Client: The target is adenosylcobinamide kinase from Oscillospiraceae, possibly a single domain of it, and the binder is an 80-residue minibinder.

Target sequence: MTLIIGGAYSGKTDFALRKYSLNESEIIDGSDCAEDRIYSCRAIKNFHLFVQKYGIETGTELAERIYLRNPGIVIISNEIGSGIIPMEKQDRLWREETGRACCVIAKHSESVIRMCCGIPVFLKGEQDGD

Starting binder: QLSPEERARIIRIFRRNLRKNVRNYAAMSREELRRIGQFLLARGISKEEFKNMIEKLKKSPDKGSKAAYKVIKRIYRAIQ

In silico complex, binder last:
Amino acid sequence: MTLIIGGAYSGKTDFALRKYSLNESEIIDGSDCAEDRIYSCRAIKNFHLFVQKYGIETGTELAERIYLRNPGIVIISNEIGSGIIPMEKQDRLWREETGRACCVIAKHSESVIRMCCGIPVFLKGEQDGD
Amino acid sequence: QLSPEERARIIRIFRRNLRKNVRNYAAMSREELRRIGQFLLARGISKEEFKNMIEKLKKSPDKGSKAAYKVIKRIYRAIQ
């Protein structure tokens, strides 16, 4: 499992395409996909919006199911919770569940990459292939 | 600590990403732009190098360079 995080327009998707030899069609959009596609896809972008779309109440359980059923997935998500704090209760719950899911994903991942302005920083895993 | 060659590569990557997404960068808040600037400083990109990028883009007449110039100026101001 791989986790790629960063701010909007940080180049997360472009990095994933190059690093993991993916086609654009192989990356499903978490804001606009059937819920079960996450268990069979090569990669998902907008994972934070997938959590929001399906009203995930137990992000840790979701992340464990993803690991069990699709351990090779590349998960691309915005960093939630940096900067401005959401004012609505539903946004706060969504932020918390996304964060909990990403923590479990990161624990199981061989690689965790943070993107900033197109530049990858490996937080976990190898920087040099081989 | 990055080598001069590695610093040049990071500047090139940053500028390419900025030009590709310039409208979205222009819509960013001061705090978001400050984080980008602080990240580049932490990678060894000096304030002098920001000034050099600004001057280079100011001399280029194309629309993309003018938009990028404005964004880099805002980043530079945000890290003062």

Which site are we discussing?

Consultant: A patch made of the target's loop residues A8 to G11, C117, G118 and Q127, strand residues C116 and I119 to V121, and helix residues D14 and R18. The structures and the shifts in binding all come from a computational model, not from measurement. Each mutant is compared with the parent sequence, meaning the best design up to that point.

Client: Is a mutant with N17D in the binder's first helix and I36M in its second predicted to bind less well than the parent sequence?

Consultant: The starting binder has no reliable placement on the target, so neither old residue has contacts to describe. Yes, weaker binding is predicted, and the mutant's placement is uncertain too. It adds a negative charge and a longer, more flexible side chain, and their effects cannot be separated.

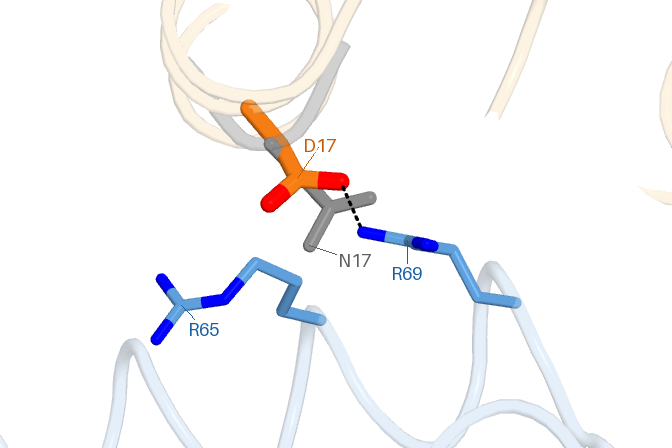
N17D near target R65 and R69, with the old side chain in gray, the new one in orange and target residues in blue. Each close-up shows one of several predicted models, with close polar atoms joined by dashes; the text counts only contacts that most of the models share.

Client: Consider I36V alone, at that second-helix position with no assigned partner. Does it raise, lower or preserve binding?

Consultant: It lowers predicted binding. Valine keeps isoleucine's branching but is a carbon shorter, so it may offer less hydrophobic surface. Without a dependable pose, that remains a guess.

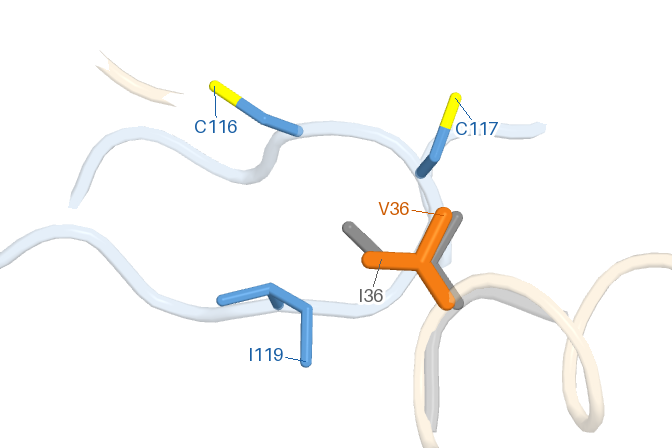
I36V with target C116, C117 and I119.

Client: Quick question: is Y25M, in the first helix, expected to make the binder bind better?

Consultant: The tyrosine's partners are undefined in the parent sequence. No, it is predicted to bind worse. Methionine replaces a rigid ring and its hydroxyl with a flexible chain, but no trustworthy interface emerges to explain the loss.

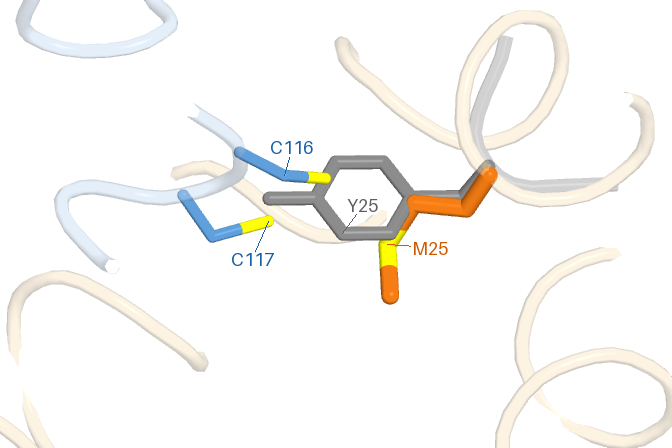
Y25M beside target C116 and C117.

Client: How is binding affected by N24L, one residue earlier in that helix?

Consultant: What the asparagine touches is likewise unknown. Binding is affected negatively, in the prediction. A polar amide becomes a hydrocarbon of similar size, and the binder still finds no definite position, so the cause is unclear.

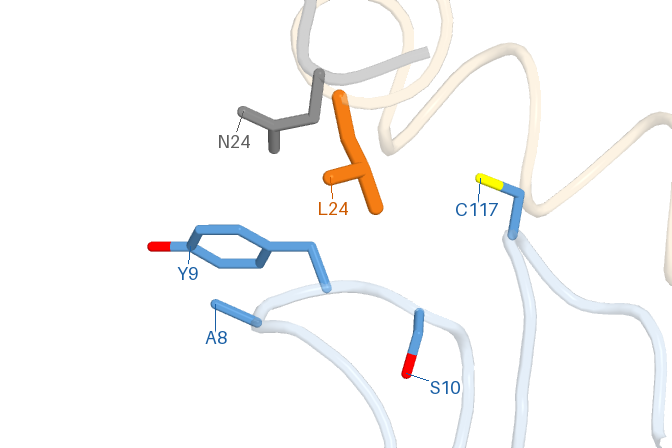
N24L with target A8, Y9, S10 and C117.

Client: Is the mutant with I13F, also in the first helix, expected to bind less well than the parent sequence?

Consultant: The isoleucine has no contacts I can rely on. Yes, weaker binding is expected. Phenylalanine stays hydrophobic while adding a bulky ring, but the pose is too uncertain to tell whether crowding is responsible.

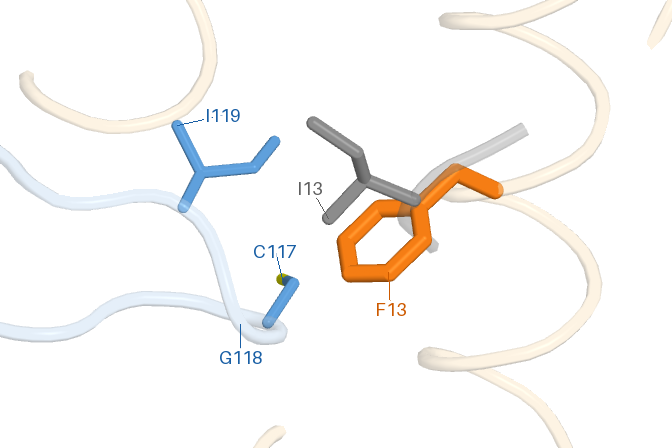
I13F alongside target C117, G118 and I119.

Client: Consider Y25L, back at the first-helix tyrosine with undefined partners. Is binding raised, lowered or preserved?

Consultant: Lowered, according to the model, and the placement stays unresolved. Since leucine and methionine both fall short, the tyrosine's ring or hydroxyl may supply something that hydrophobicity alone does not. The starting binder is still the parent sequence.

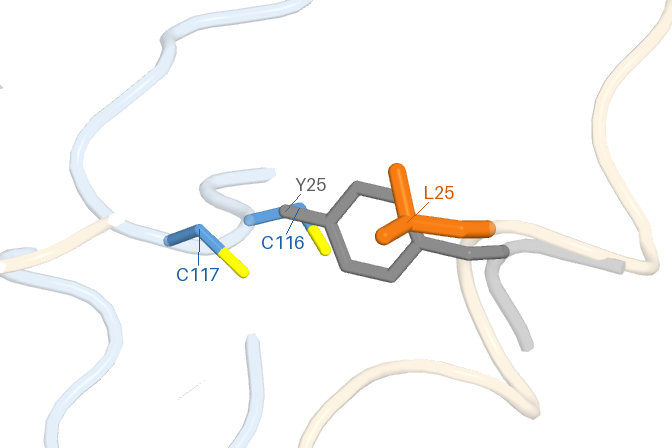
Y25L beside target C116 and C117.

Client: Does N24H improve predicted binding? It replaces the same unplaced first-helix asparagine as before.

Consultant: Yes, predicted binding goes up greatly, and the binder now takes a well-defined position. Its H24 forms a hydrogen bond with the backbone of target A8 and rests against target Y9. Histidine combines a flat ring with hydrogen-bonding nitrogens, which probably suits a loop offering both an aromatic side chain and exposed backbone. Asparagine lacks the ring, and leucine lacks both features. This mutant becomes the parent sequence.

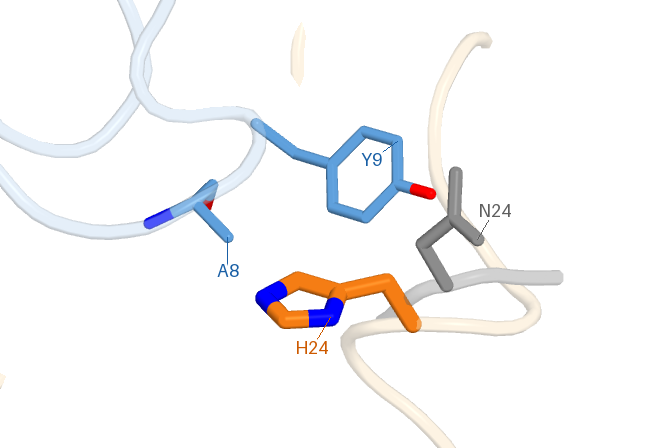
N24H with target A8 and Y9.

Client: Binder I10, in the first helix, now lies against target I119. How is binding affected by I10L?

Consultant: Very negatively, in the prediction, and the defined pose is lost. Leucine has the same atoms but branches farther from the backbone, so the fit against I119 may be sensitive to shape in this sequence. No new contacts are available to confirm that.

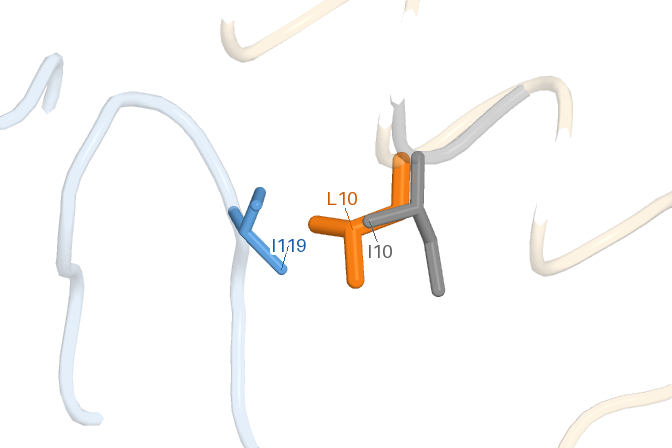
I10L next to target I119.

Client: Binder R9, in the same helix, forms a salt bridge with target D130. Is weaker binding expected from R9Y?

Consultant: Yes, much weaker binding is predicted, with no reliable placement. Tyrosine cannot supply the positive charge that pairs with aspartate, which is a plausible cause. However, D130 ends the target chain and may be mobile, so I would treat that explanation cautiously.

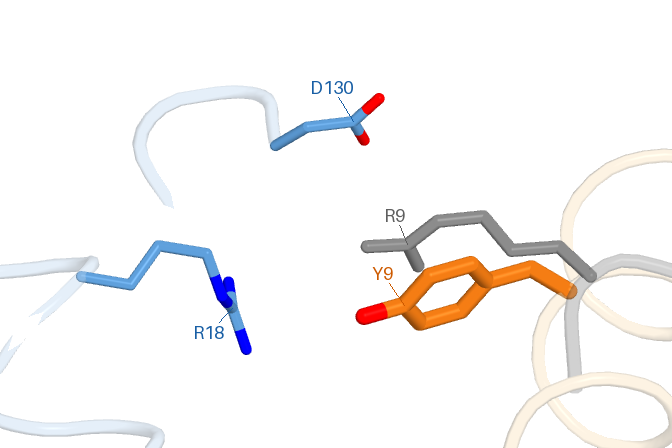
R9Y with target R18 and D130.

Client: Consider I10L together with F39E. Binder I10 touches target I119, while F39, in the second helix, covers target C116, I119 and V121. Does the pair raise, lower or preserve binding?

Consultant: It roughly preserves predicted binding. L10 still meets I119, and E39 keeps contact with C116 while forming a salt bridge to target R114. Elsewhere, binder Y25 gains contact with target C117, binder L40 meets target C116, and binder R43 hydrogen-bonds to the R114 backbone, while binder I36 leaves C117.

Because I10L alone is so costly, F39E appears to compensate, perhaps through this rearrangement. Leucine at position 10 is therefore tolerable in some settings. Neither change is carried forward.

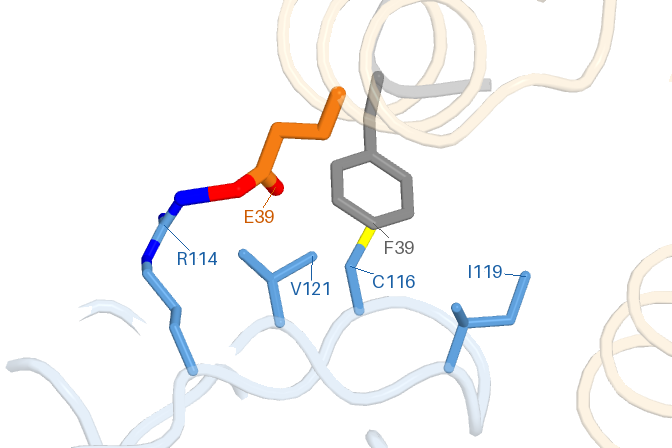
F39E among target R114, C116, I119 and V121.

Client: Binder R35, in the second helix, only grazes target S82. Is R35Y predicted to make it bind better?

Consultant: No, modelled binding stays about the same. Y35 makes a hydrogen bond to target R114, but such a bond may gain little when both groups could otherwise bond to water. The parent sequence keeps R35.

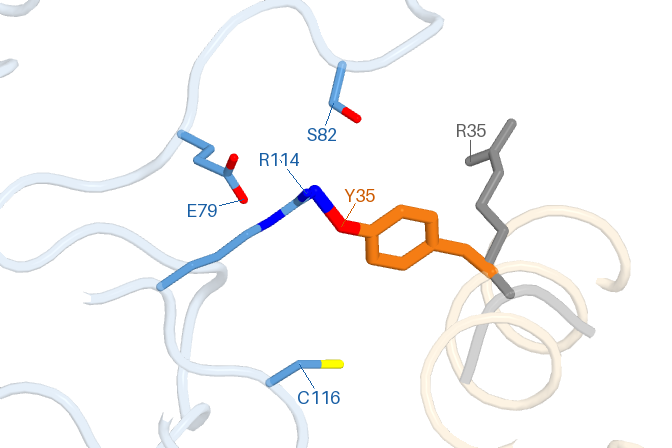
R35Y with target E79, S82, R114 and C116.

Client: How is binding affected by N21W? That first-helix asparagine sits against target Y9.

Consultant: The predicted effect is strongly negative, and the binder no longer has a clear position. An aromatic partner for tyrosine sounds attractive, but tryptophan is far larger than asparagine. It may not fit where binder H24 already meets the same tyrosine.

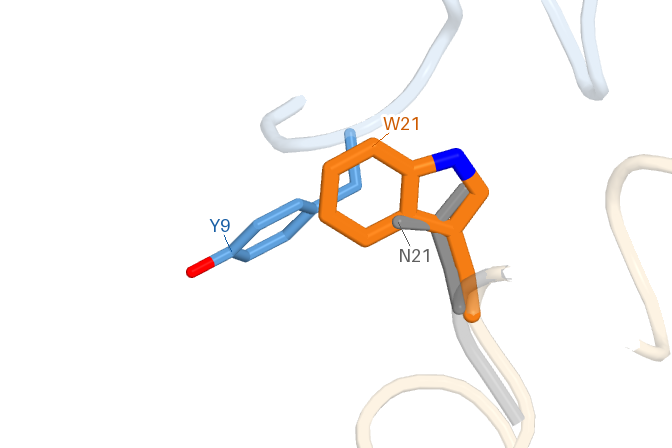
N21W next to target Y9.

Client: Binder R43, in the second helix, leans on target V121. Is the R43Q mutant expected to bind less well?

Consultant: No, better binding is predicted. Q43 only brushes target I119 and V121, so added packing does not explain the gain. A shorter, neutral side chain may be easier to accommodate beside this hydrophobic strand than a charged one. R43Q joins N24H in the parent sequence.

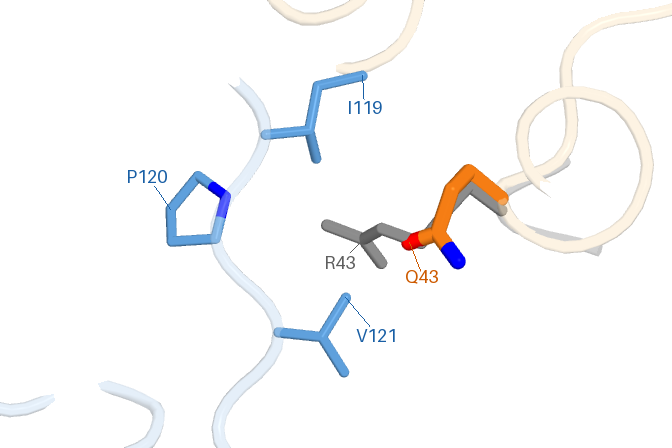
R43Q alongside target I119, P120 and V121.

Client: Consider F14Y with Q43L. Binder F14, in the first helix, presses against target C117, and Q43 has those light contacts with I119 and V121. Is binding raised, lowered or preserved?

Consultant: Predicted binding is lowered sharply, and the pose becomes unreliable. Tyrosine could put a hydroxyl into a snug, nonpolar contact, or leucine could alter how the second helix sits. Neither change appears alone, so neither can be singled out, and both are dropped.

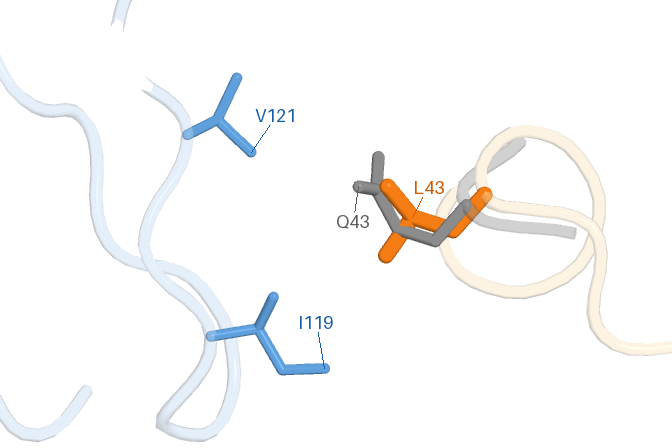
Q43L with target I119 and V121.

Client: Does combining E6R and I13L, both in the first helix, improve predicted binding? Binder E6 has no consistent target contact, while I13 lies on target G118 and I119.

Consultant: Yes, computed binding goes up. R6 just reaches target Q127, and L13 lightly touches target C117, G118, I119 and P120. Binder Y25 gains packing against C117, while binder R16 comes close to target R18, a pairing of like charges that would normally be unfavorable. A small resettling of the first helix might account for the net gain, but I cannot credit either change separately. Both enter the parent sequence.

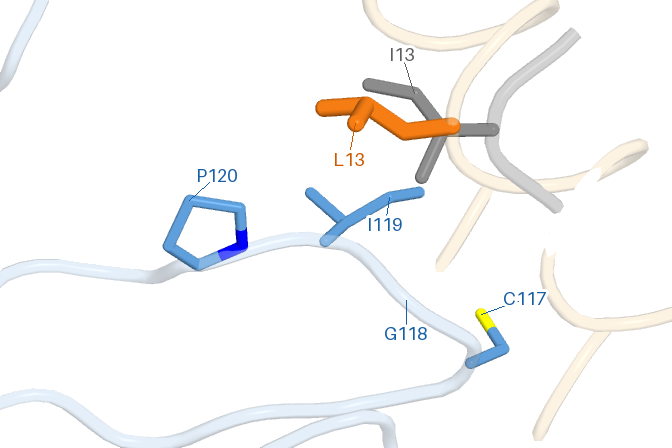
I13L with target C117, G118, I119 and P120.

Client: How is binding affected by E48Q? That glutamate is in the binder's third helix and makes no lasting contact with the target.

Consultant: It isn't, really, as far as the prediction goes. Q48 has no steady partner either, so removing the charge probably matters little this far from the interface. The parent sequence keeps E48.

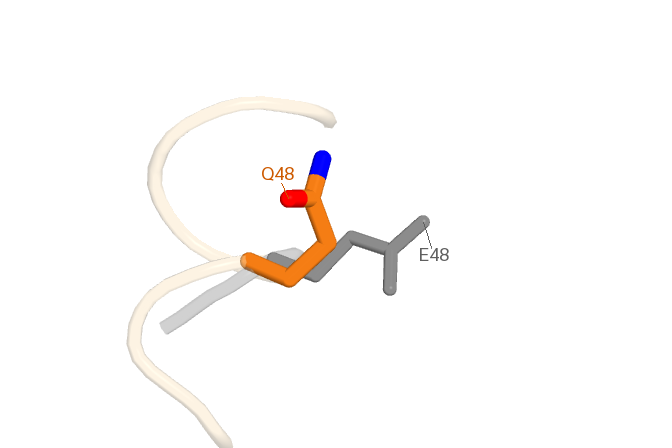
E48Q, with no target residue close enough to be drawn.

Client: Which design comes out best overall?

Consultant: The one carrying E6R, I13L, N24H and R43Q. It is predicted to bind far better than the starting binder, with a confidently modelled interface.

Final binder: QLSPERRARIIRLFRRNLRKNVRHYAAMSREELRRIGQFLLAQGISKEEFKNMIEKLKKSPDKGSKAAYKVIKRIYRAIQ

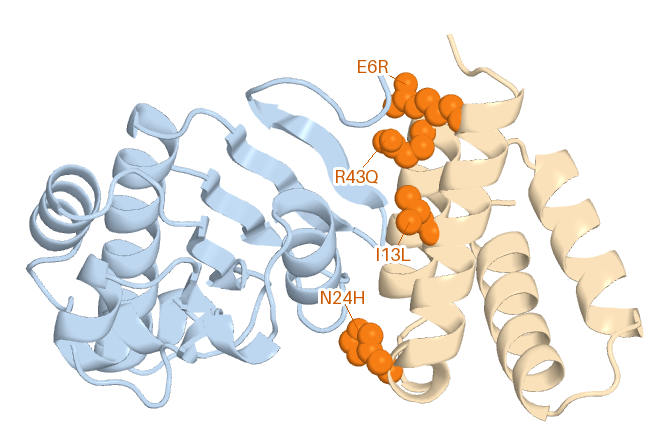
The whole final complex, with the target in pale blue, the binder in pale orange and side chains that differ from the start as orange spheres.

Client: So what does this target want from a binder?

Consultant: The predictions favor hydrophobic cover over the target's C116 to V121 stretch, centered on C117. Binder F14, Y25, I36, F39 and L40 gather around that cysteine, with F39 also reaching C116, I119 and V121, and binder I10 resting on I119. Aromatic and branched nonpolar side chains suit these positions, although glutamate at 39 is tolerated alongside L10, where it pairs with target R114. At the edge of this patch, glutamine is favored over arginine at binder position 43, and R6 and L13 are favored as a pair.

The target loop around Y9 appears to want modestly sized side chains that can both pack and hydrogen-bond. Histidine at binder position 24 gives the largest predicted gain, and in the final design it keeps its Y9 contact, though the bond to A8 is no longer evident. Binder N21 also lies against Y9, while binder N17 bonds to the Y9 backbone and touches C117 and G118, linking the two parts of the site. Nearby, binder K20 supplies a positive charge for target D14.

The predictions argue against tryptophan at binder position 21, tyrosine in place of R9, I10L on its own, and F14Y combined with Q43L. The losses from N17D with I36M, and from I36V, I13F, N24L, Y25M and Y25L, are harder to interpret because they arise without a defined pose. Neither the added hydrogen bond from position 35 nor the loss of charge at position 48 brings a predicted benefit, so the priority is a close fit around the target's C117 and Y9.